# Substitutions in a nanobody designed against nicotinamide-nucleotide adenylyltransferase

The target was nicotinamide-nucleotide adenylyltransferase from *Aeropyrum pernix*.

Target sequence: MKRLLVVGRFQPPHLGHLHTIKWALGRAEEVIVVVGSAQESYTLENPMTAGERVHALRLMLEELDDWCRRLMIAPVPDIAMNKVWVQYLKMLLPPFDGVVSGNELVLMLFEDMGLAALRPPMFRRGECSGTRIRRLMASGESGWEDCLHPQVRRYVEEIGLPERLRRLQEMR

Starting nanobody, numbered sequentially along the chain: QLQLVESGGGLVQAGGSMRLSCAASRNLNNAEMGWHRQAPGKQRELVAKIEDGEDDYADSVKGRFTISRDNTKNTVYLQMNSLKVEDTAVYYCAALNPLGVPVYWGQGTQVTVSS

A model of the two together, with the target as the first chain:
Amino acid sequence: MKRLLVVGRFQPPHLGHLHTIKWALGRAEEVIVVVGSAQESYTLENPMTAGERVHALRLMLEELDDWCRRLMIAPVPDIAMNKVWVQYLKMLLPPFDGVVSGNELVLMLFEDMGLAALRPPMFRRGECSGTRIRRLMASGESGWEDCLHPQVRRYVEEIGLPERLRRLQEMR
Amino acid sequence: QLQLVESGGGLVQAGGSMRLSCAASRNLNNAEMGWHRQAPGKQRELVAKIEDGEDDYADSVKGRFTISRDNTKNTVYLQMNSLKVEDTAVYYCAALNPLGVPVYWGQGTQVTVSS
């Protein structure tokens, strides 16, 4: 295939995302990493800005062969009309053939539009999810560090992401 | 096409318990799923959501409600304990895209808590 999407919030980017992106690169010439909810930041669900997420993704992905030519990182704001989401992506992104996702709802939305929908192998899903990583950071617990690429781990520590989440939780 | 069907609603006394179920017509593994409610004259609000075994709750129901899922049955549950009159609402099951935005809704099930 010419171009496949990988969609997520990347709050933060983690090794499960890296595993999915690498698997997608084995099946398409190019992969577009779609950074969703790009307008959201400084919330418990979306603590990082889109710029921070794009930078973290670059740090994680720049070690991959020919990454400048084969990878595009595209921040995309939310849309209120949920069932037109794939059509909305078609307006914002270069032409794409389908999606790589472990999320059955995403796969269904793309299939319903006549696009390819590929299921990657899942990497440590119960251990290294964005939701679990953020929960551990917010509580001051360990166990999230091994879910991040070393460069992303350094970056989230530099920007103070765990402390940001703790403060946001206290403001609830 | 995906259909979400809620069940388990009805009339319950304040302080009582009730379990809601949401059956999906297709496999929704790894999708974020949620329960929302809409009281008369109010906006629909998030009650609970679950993704990858992680659950989260609105402050008004924390400690009383528990969301869970059984992927082998394509079913999401909401266990509601210590029910209050203010919990009276139509409860909707939702499937959320990776961005946390609801894309599919069930038809809803009425929960009425009497004093």

All structures and binding outcomes here came from computation, not experiment.

## Asn30Leu/Tyr57His

After Asn30Leu/Tyr57His, the binder was predicted to hold the target more loosely than the starting design, which remained the running best. In CDR1, leucine still packed against target Gly102 and Arg125 and reached Met122, but could not replace asparagine's hydrogen bond to the Gly102 backbone. Binder Asn29 also lost its backbone hydrogen bond to target Glu104. In CDR2, histidine gave up a faint contact with target Arg172. The lost hydrogen bonds offered a plausible explanation, although neither substitution was isolated.

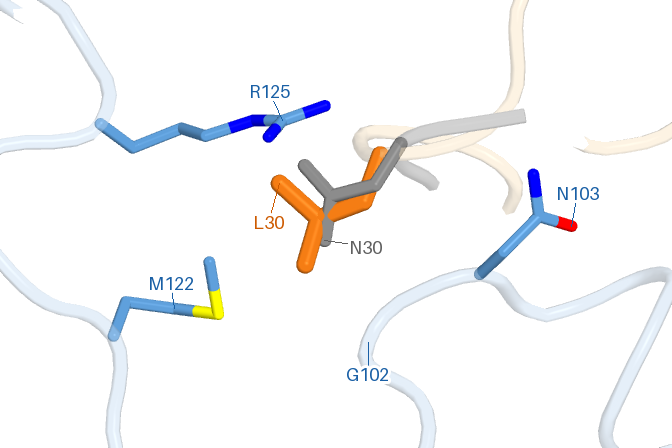
Asn30Leu, with the old side chain gray, the new one orange, and target Gly102, Asn103, Met122 and Arg125 blue. Here and below, any dashes link polar atoms that lie close in one sampled model; the text goes by what most predictions agree on, which may be fewer bonds.

## Leu28Trp/Asn30Asp

Applied to this binder, Leu28Trp/Asn30Asp was predicted to be highly detrimental to binding. In CDR1, Leu28 had rested against target Leu105, and Asn30 had bonded to the backbone of target Gly102. The variant could not be placed reliably, so its contacts were unknown. Tryptophan's bulk or aspartate's lack of a side-chain hydrogen bond donor may have been responsible.

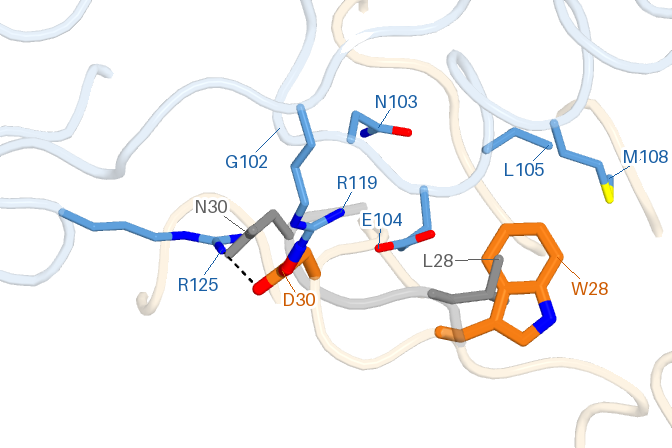
Leu28Trp/Asn30Asp beside target Gly102, Glu104, Leu105 and Arg125.

## Leu28Ile/Glu54Trp

When Leu28Ile/Glu54Trp was introduced, the modelled complex was weaker. Isoleucine lost leucine's packing against target Leu105 and only grazed Glu104. In CDR2, tryptophan stayed against target Thr131 and Arg135 but gave up the Arg132 contact and the salt bridge to Arg135. Binder Val103 and Tyr104 also parted from target Leu105 and Met108, respectively. Either substitution could have carried the cost.

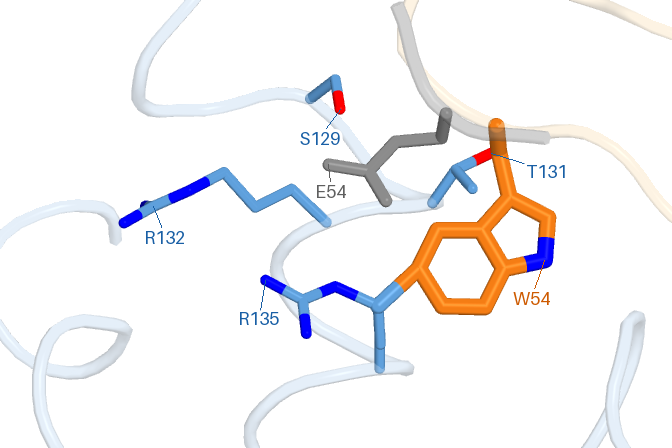
Glu54Trp beside target Ser129, Thr131, Arg132 and Arg135.

## Val101Ile

With Val101Ile in place, the binder was predicted to roughly match the running best, and valine was retained. The longer CDR3 side chain kept its contact with target Asn82 and reached Asp78, while binder Asn30 lost its packing against target Gly102. Placing hydrocarbon beside a carboxylate probably offered little.

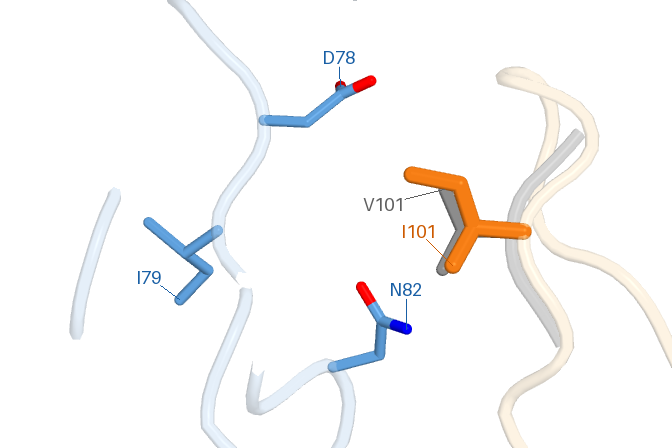
Val101Ile beside target Asp78, Ile79 and Asn82.

## Ala31Gly

For the Ala31Gly variant, the interface was predicted to bind worse. This CDR1 alanine had lightly touched target Asn103 and Leu105, and glycine brushed only Asn103. Although binder Pro98 gained packing against target Asn103, binder residues 27 to 29 lost contacts with target Glu104 and Leu105, including a backbone hydrogen bond. Glycine's flexibility may have unsettled the loop.

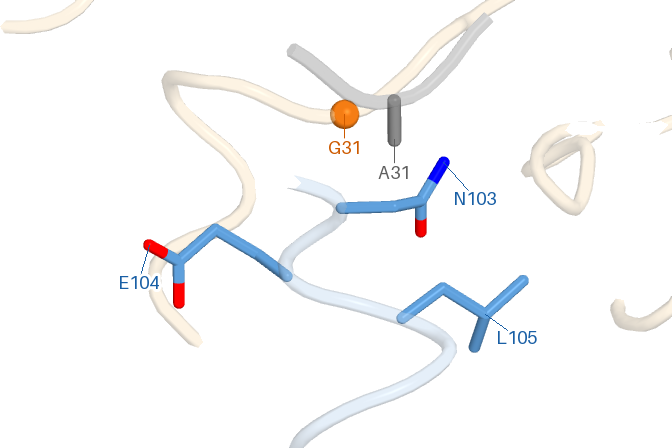
Ala31Gly beside target Asn103, Glu104 and Leu105.

## Ala31Arg

After Ala31Arg, the binder was expected to grip the target far more loosely than the running best. No dependable bound structure emerged. The space alanine occupied near target Asn103 and Leu105 probably could not accommodate a long, charged side chain. Together with the glycine result, this suggested that position 31 needed a side chain, but a small one.

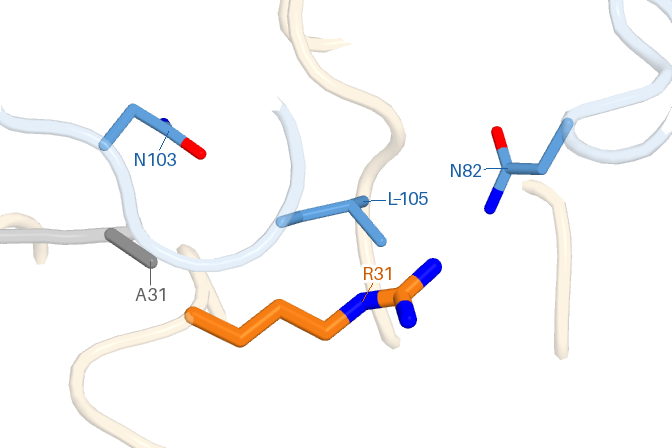
Ala31Arg beside target Asn82, Asn103 and Leu105.

## Arg26Val/Ala95Trp

Arg26Val/Ala95Trp was predicted to be severely detrimental to binding. Arg26 in CDR1 had packed against target Met108 and formed a salt bridge with Glu111, while Ala95 in CDR3 had just reached target Leu105. The new arrangement was too uncertain to interpret. Valine could not supply the salt bridge and tryptophan may have crowded the interface, but their effects were not separable.

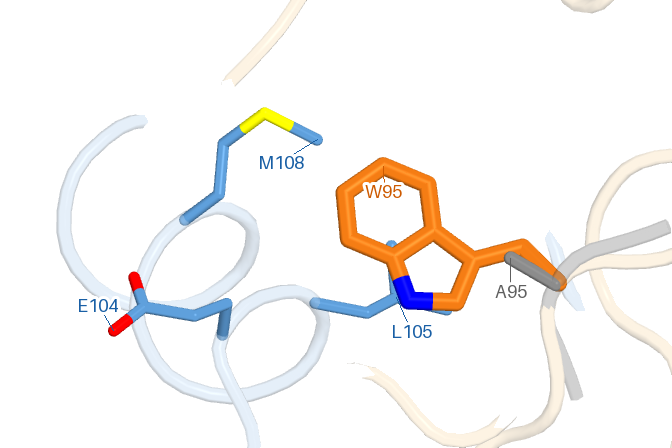
Ala95Trp beside target Glu104, Leu105 and Met108.

## Glu32Asp

When Glu32Asp was introduced, the predicted complex was tighter, and this variant became the running best. The CDR1 glutamate had placed its negative charge near target Glu45. Aspartate, one methylene shorter, avoided that encounter and lightly touched target Asn103.

Binder Glu51 gained a salt bridge to target Arg134, though it also approached target Glu45, and binder Asp52 gained a hydrogen bond to target Thr131. CDR1 lost its Arg26 salt bridge to target Glu111 and its Asn27 and Asn29 contacts with target Glu104. Reduced repulsion at position 32 and the new CDR2 bonds may have outweighed those losses.

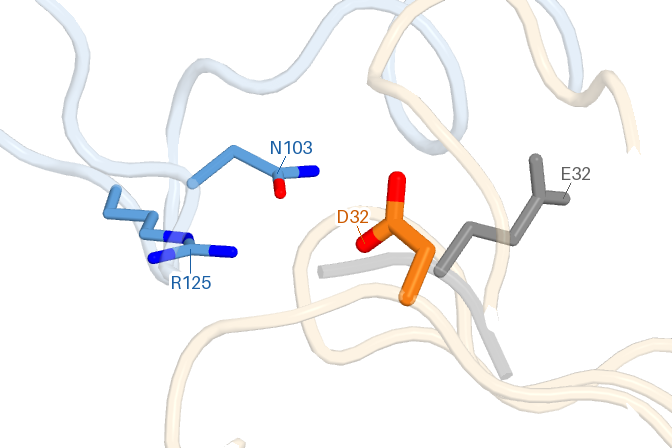
Glu32Asp beside target Asn103 and Arg125.

## Tyr104Asn

With Tyr104Asn in place, the binder was predicted to underperform the running best. The CDR3 tyrosine had lain against target Lys83, Leu105 and Met108, whereas asparagine scarcely reached Leu105. A small polar amide was probably a poor replacement for an aromatic ring on this largely nonpolar patch, despite added packing between binder Asp52 and target Thr131.

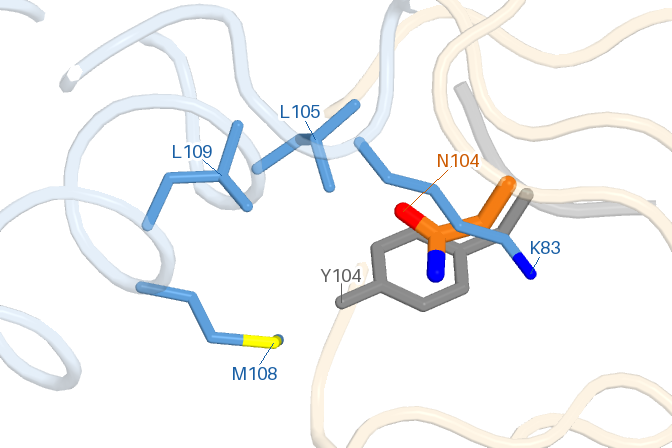
Tyr104Asn beside target Lys83, Leu105, Met108 and Leu109.

## Asp55Ile

For the Asp55Ile variant, computed binding was essentially unchanged, and aspartate stayed. Both residues at this CDR2 position hydrogen-bonded to target Arg135 through the binder backbone, which may explain the tolerance. Binder Asp52 gained a salt bridge to target Arg125, while binder Glu51 lost its bonds to target Thr131 and Arg134.

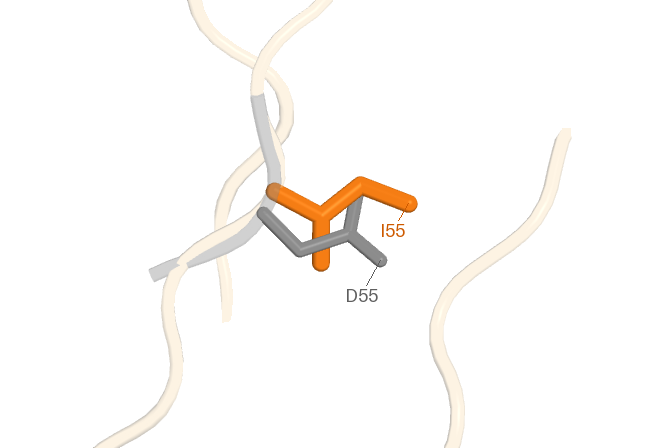
Asp55Ile, with no target residue near enough to be drawn.

## Tyr57Leu

After Tyr57Leu, the binder was predicted to hold on about as tightly as the running best, which stayed unchanged. Tyrosine had only skimmed target Arg172, and leucine made no persistent contact, although binder Asp52 gained a hydrogen bond to the backbone of target Thr131. This tolerance hinted that the earlier Asn30Leu/Tyr57His penalty arose at position 30, but histidine was never tested alone.

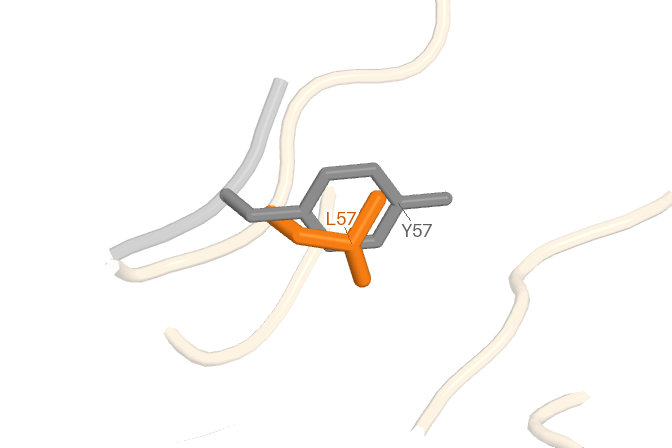
Tyr57Leu, with no target residue near enough to be drawn.

## Ala31Arg/Val103Gln

Applied to the running best, Ala31Arg/Val103Gln was predicted to be highly detrimental to binding. Val103 in CDR3 had packed against target Asn82, Lys83 and Leu105, whereas glutamine hydrogen-bonded to Asn82 and the Ala80 backbone. Binder Arg31 only grazed target Asn82 and Leu105. The binder shifted, gaining some polar contacts but pulling its Leu2 and Arg26 away from target Met108. Because Ala31Arg alone had already fared very poorly, glutamine's share remained uncertain.

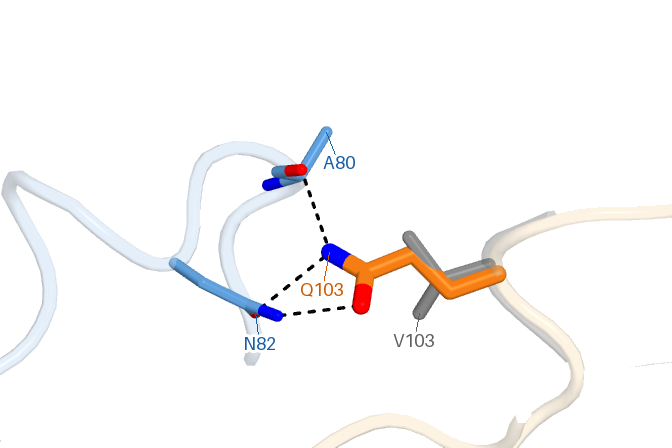
Val103Gln beside target Ala80 and Asn82, with the old binder superimposed on the new pose.

## Val101Lys

When Val101Lys was introduced, the modelled complex was tighter, and the substitution joined Glu32Asp in the running best. Valine had made only glancing contact with target Asp78 and Asn82. Lysine formed a salt bridge with Asp78, although the bridge between binder Glu51 and target Arg134 disappeared. Since isoleucine had earlier reached Asp78 without benefit, complementary charge seemed to matter more than contact alone.

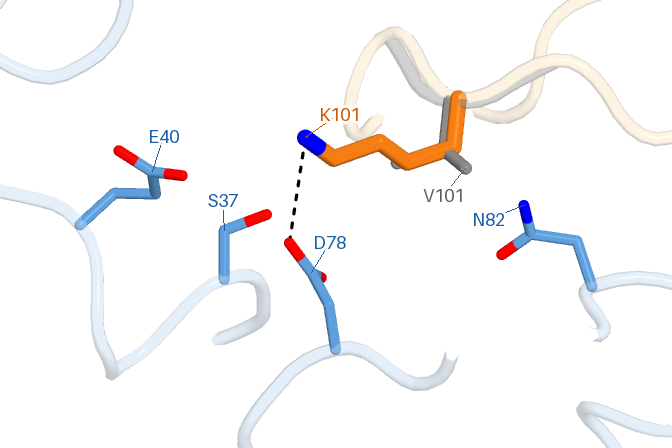
Val101Lys beside target Ser37, Glu40, Asp78 and Asn82.

## Glu54Ile/Leu99Phe

With Glu54Ile/Leu99Phe in place, the binder was predicted to outbind the running best, and both substitutions were carried forward. In CDR3, phenylalanine preserved leucine's contacts with target Gly8, Arg9 and Gly36 and added Trp85, while binder Pro98 gained a backbone hydrogen bond to target Arg9.

In CDR2, isoleucine remained against target Thr131 and Arg132 but surrendered glutamate's salt bridges to Arg132 and Arg135. Binder Val103 also lost contact with target Leu109. Aromatic packing against Trp85 was a plausible source of the gain, but neither substitution could be credited separately.

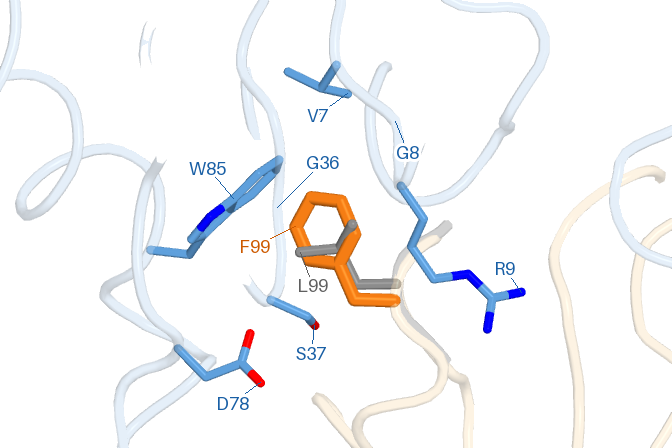
Leu99Phe beside target Gly8, Arg9, Gly36 and Trp85.

## Val103Gly

For the Val103Gly variant, the interface was predicted to bind far worse. Removing the side chain reduced packing against target Asn82, Lys83 and Leu105 to a marginal contact with Asn82. Binder Pro102 also lost its backbone hydrogen bond to target Asn82. Valine probably both filled the space between a target loop and helix and steadied CDR3.

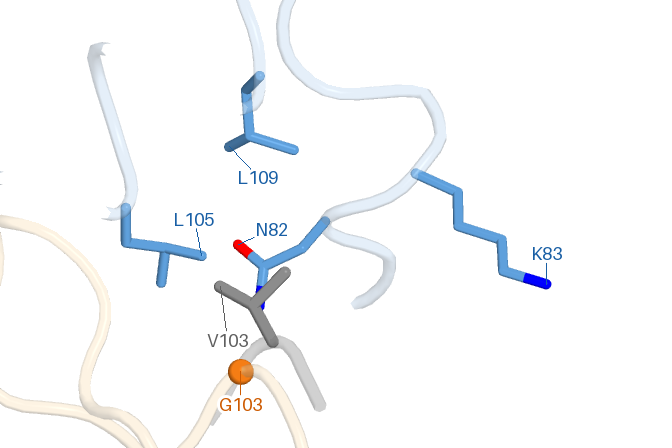
Val103Gly beside target Asn82, Lys83, Leu105 and Leu109.

## Asp56Gln

After Asp56Gln, the binder was expected to hold the target about as tightly as the running best, and the substitution was not kept. Glutamine removed a CDR2 negative charge near target Glu45 but made only slight contacts with Glu45, Thr131 and Arg135. Binder Val103 regained contact with target Leu109. The contacts did not explain why easing repulsion brought no benefit here.

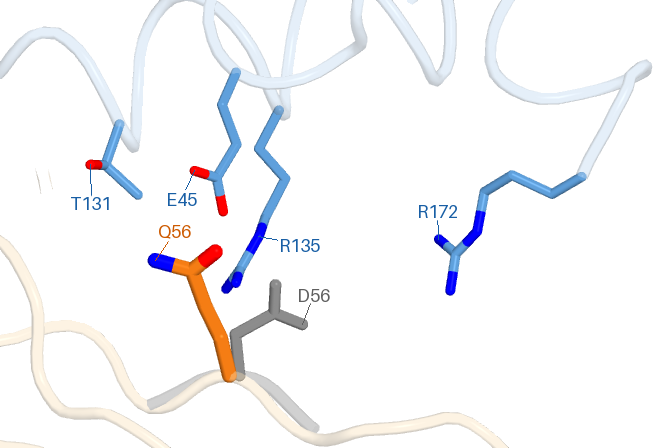
Asp56Gln beside target Glu45, Thr131, Arg135 and Arg172.

## The final design and the target's preferences

The best design overall carried Glu32Asp/Glu54Ile/Leu99Phe/Val101Lys. It was predicted to bind far better than the start, with a confidently modelled interface.

Final sequence: QLQLVESGGGLVQAGGSMRLSCAASRNLNNADMGWHRQAPGKQRELVAKIEDGIDDYADSVKGRFTISRDNTKNTVYLQMNSLKVEDTAVYYCAALNPFGKPVYWGQGTQVTVSS

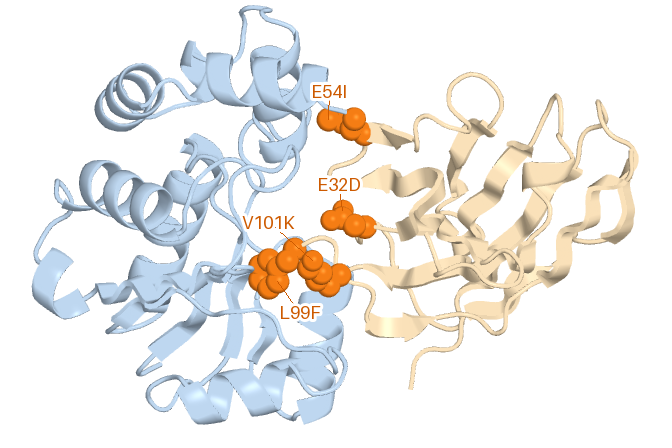
The final complex, with the target pale blue, the binder pale orange and the side chains that differ from the start as orange spheres.

The predictions favored a CDR3 that combined nonpolar packing with a well-placed positive charge: valine at 103 against target Asn82, Lys83 and Leu105, tyrosine at 104 against target Leu105 and Met108, and lysine at 101 opposite target Asp78. Phenylalanine at 99, reaching target Trp85, was favored jointly with isoleucine at 54. In CDR1, they favored alanine at 31, the shorter acid at 32 and, less certainly, leucine at 28 and asparagine at 30. Salt bridges from binder Lys49 to target Glu45 and binder Glu51 to target Arg9 also featured, though neither position was varied.

The single substitutions at binder positions 55 to 57 made little predicted difference. The predictions disfavored glycine or arginine at 31, stripping away the packing side chains at 103 and 104, and the pairs that introduced tryptophan at 28, 54 or 95.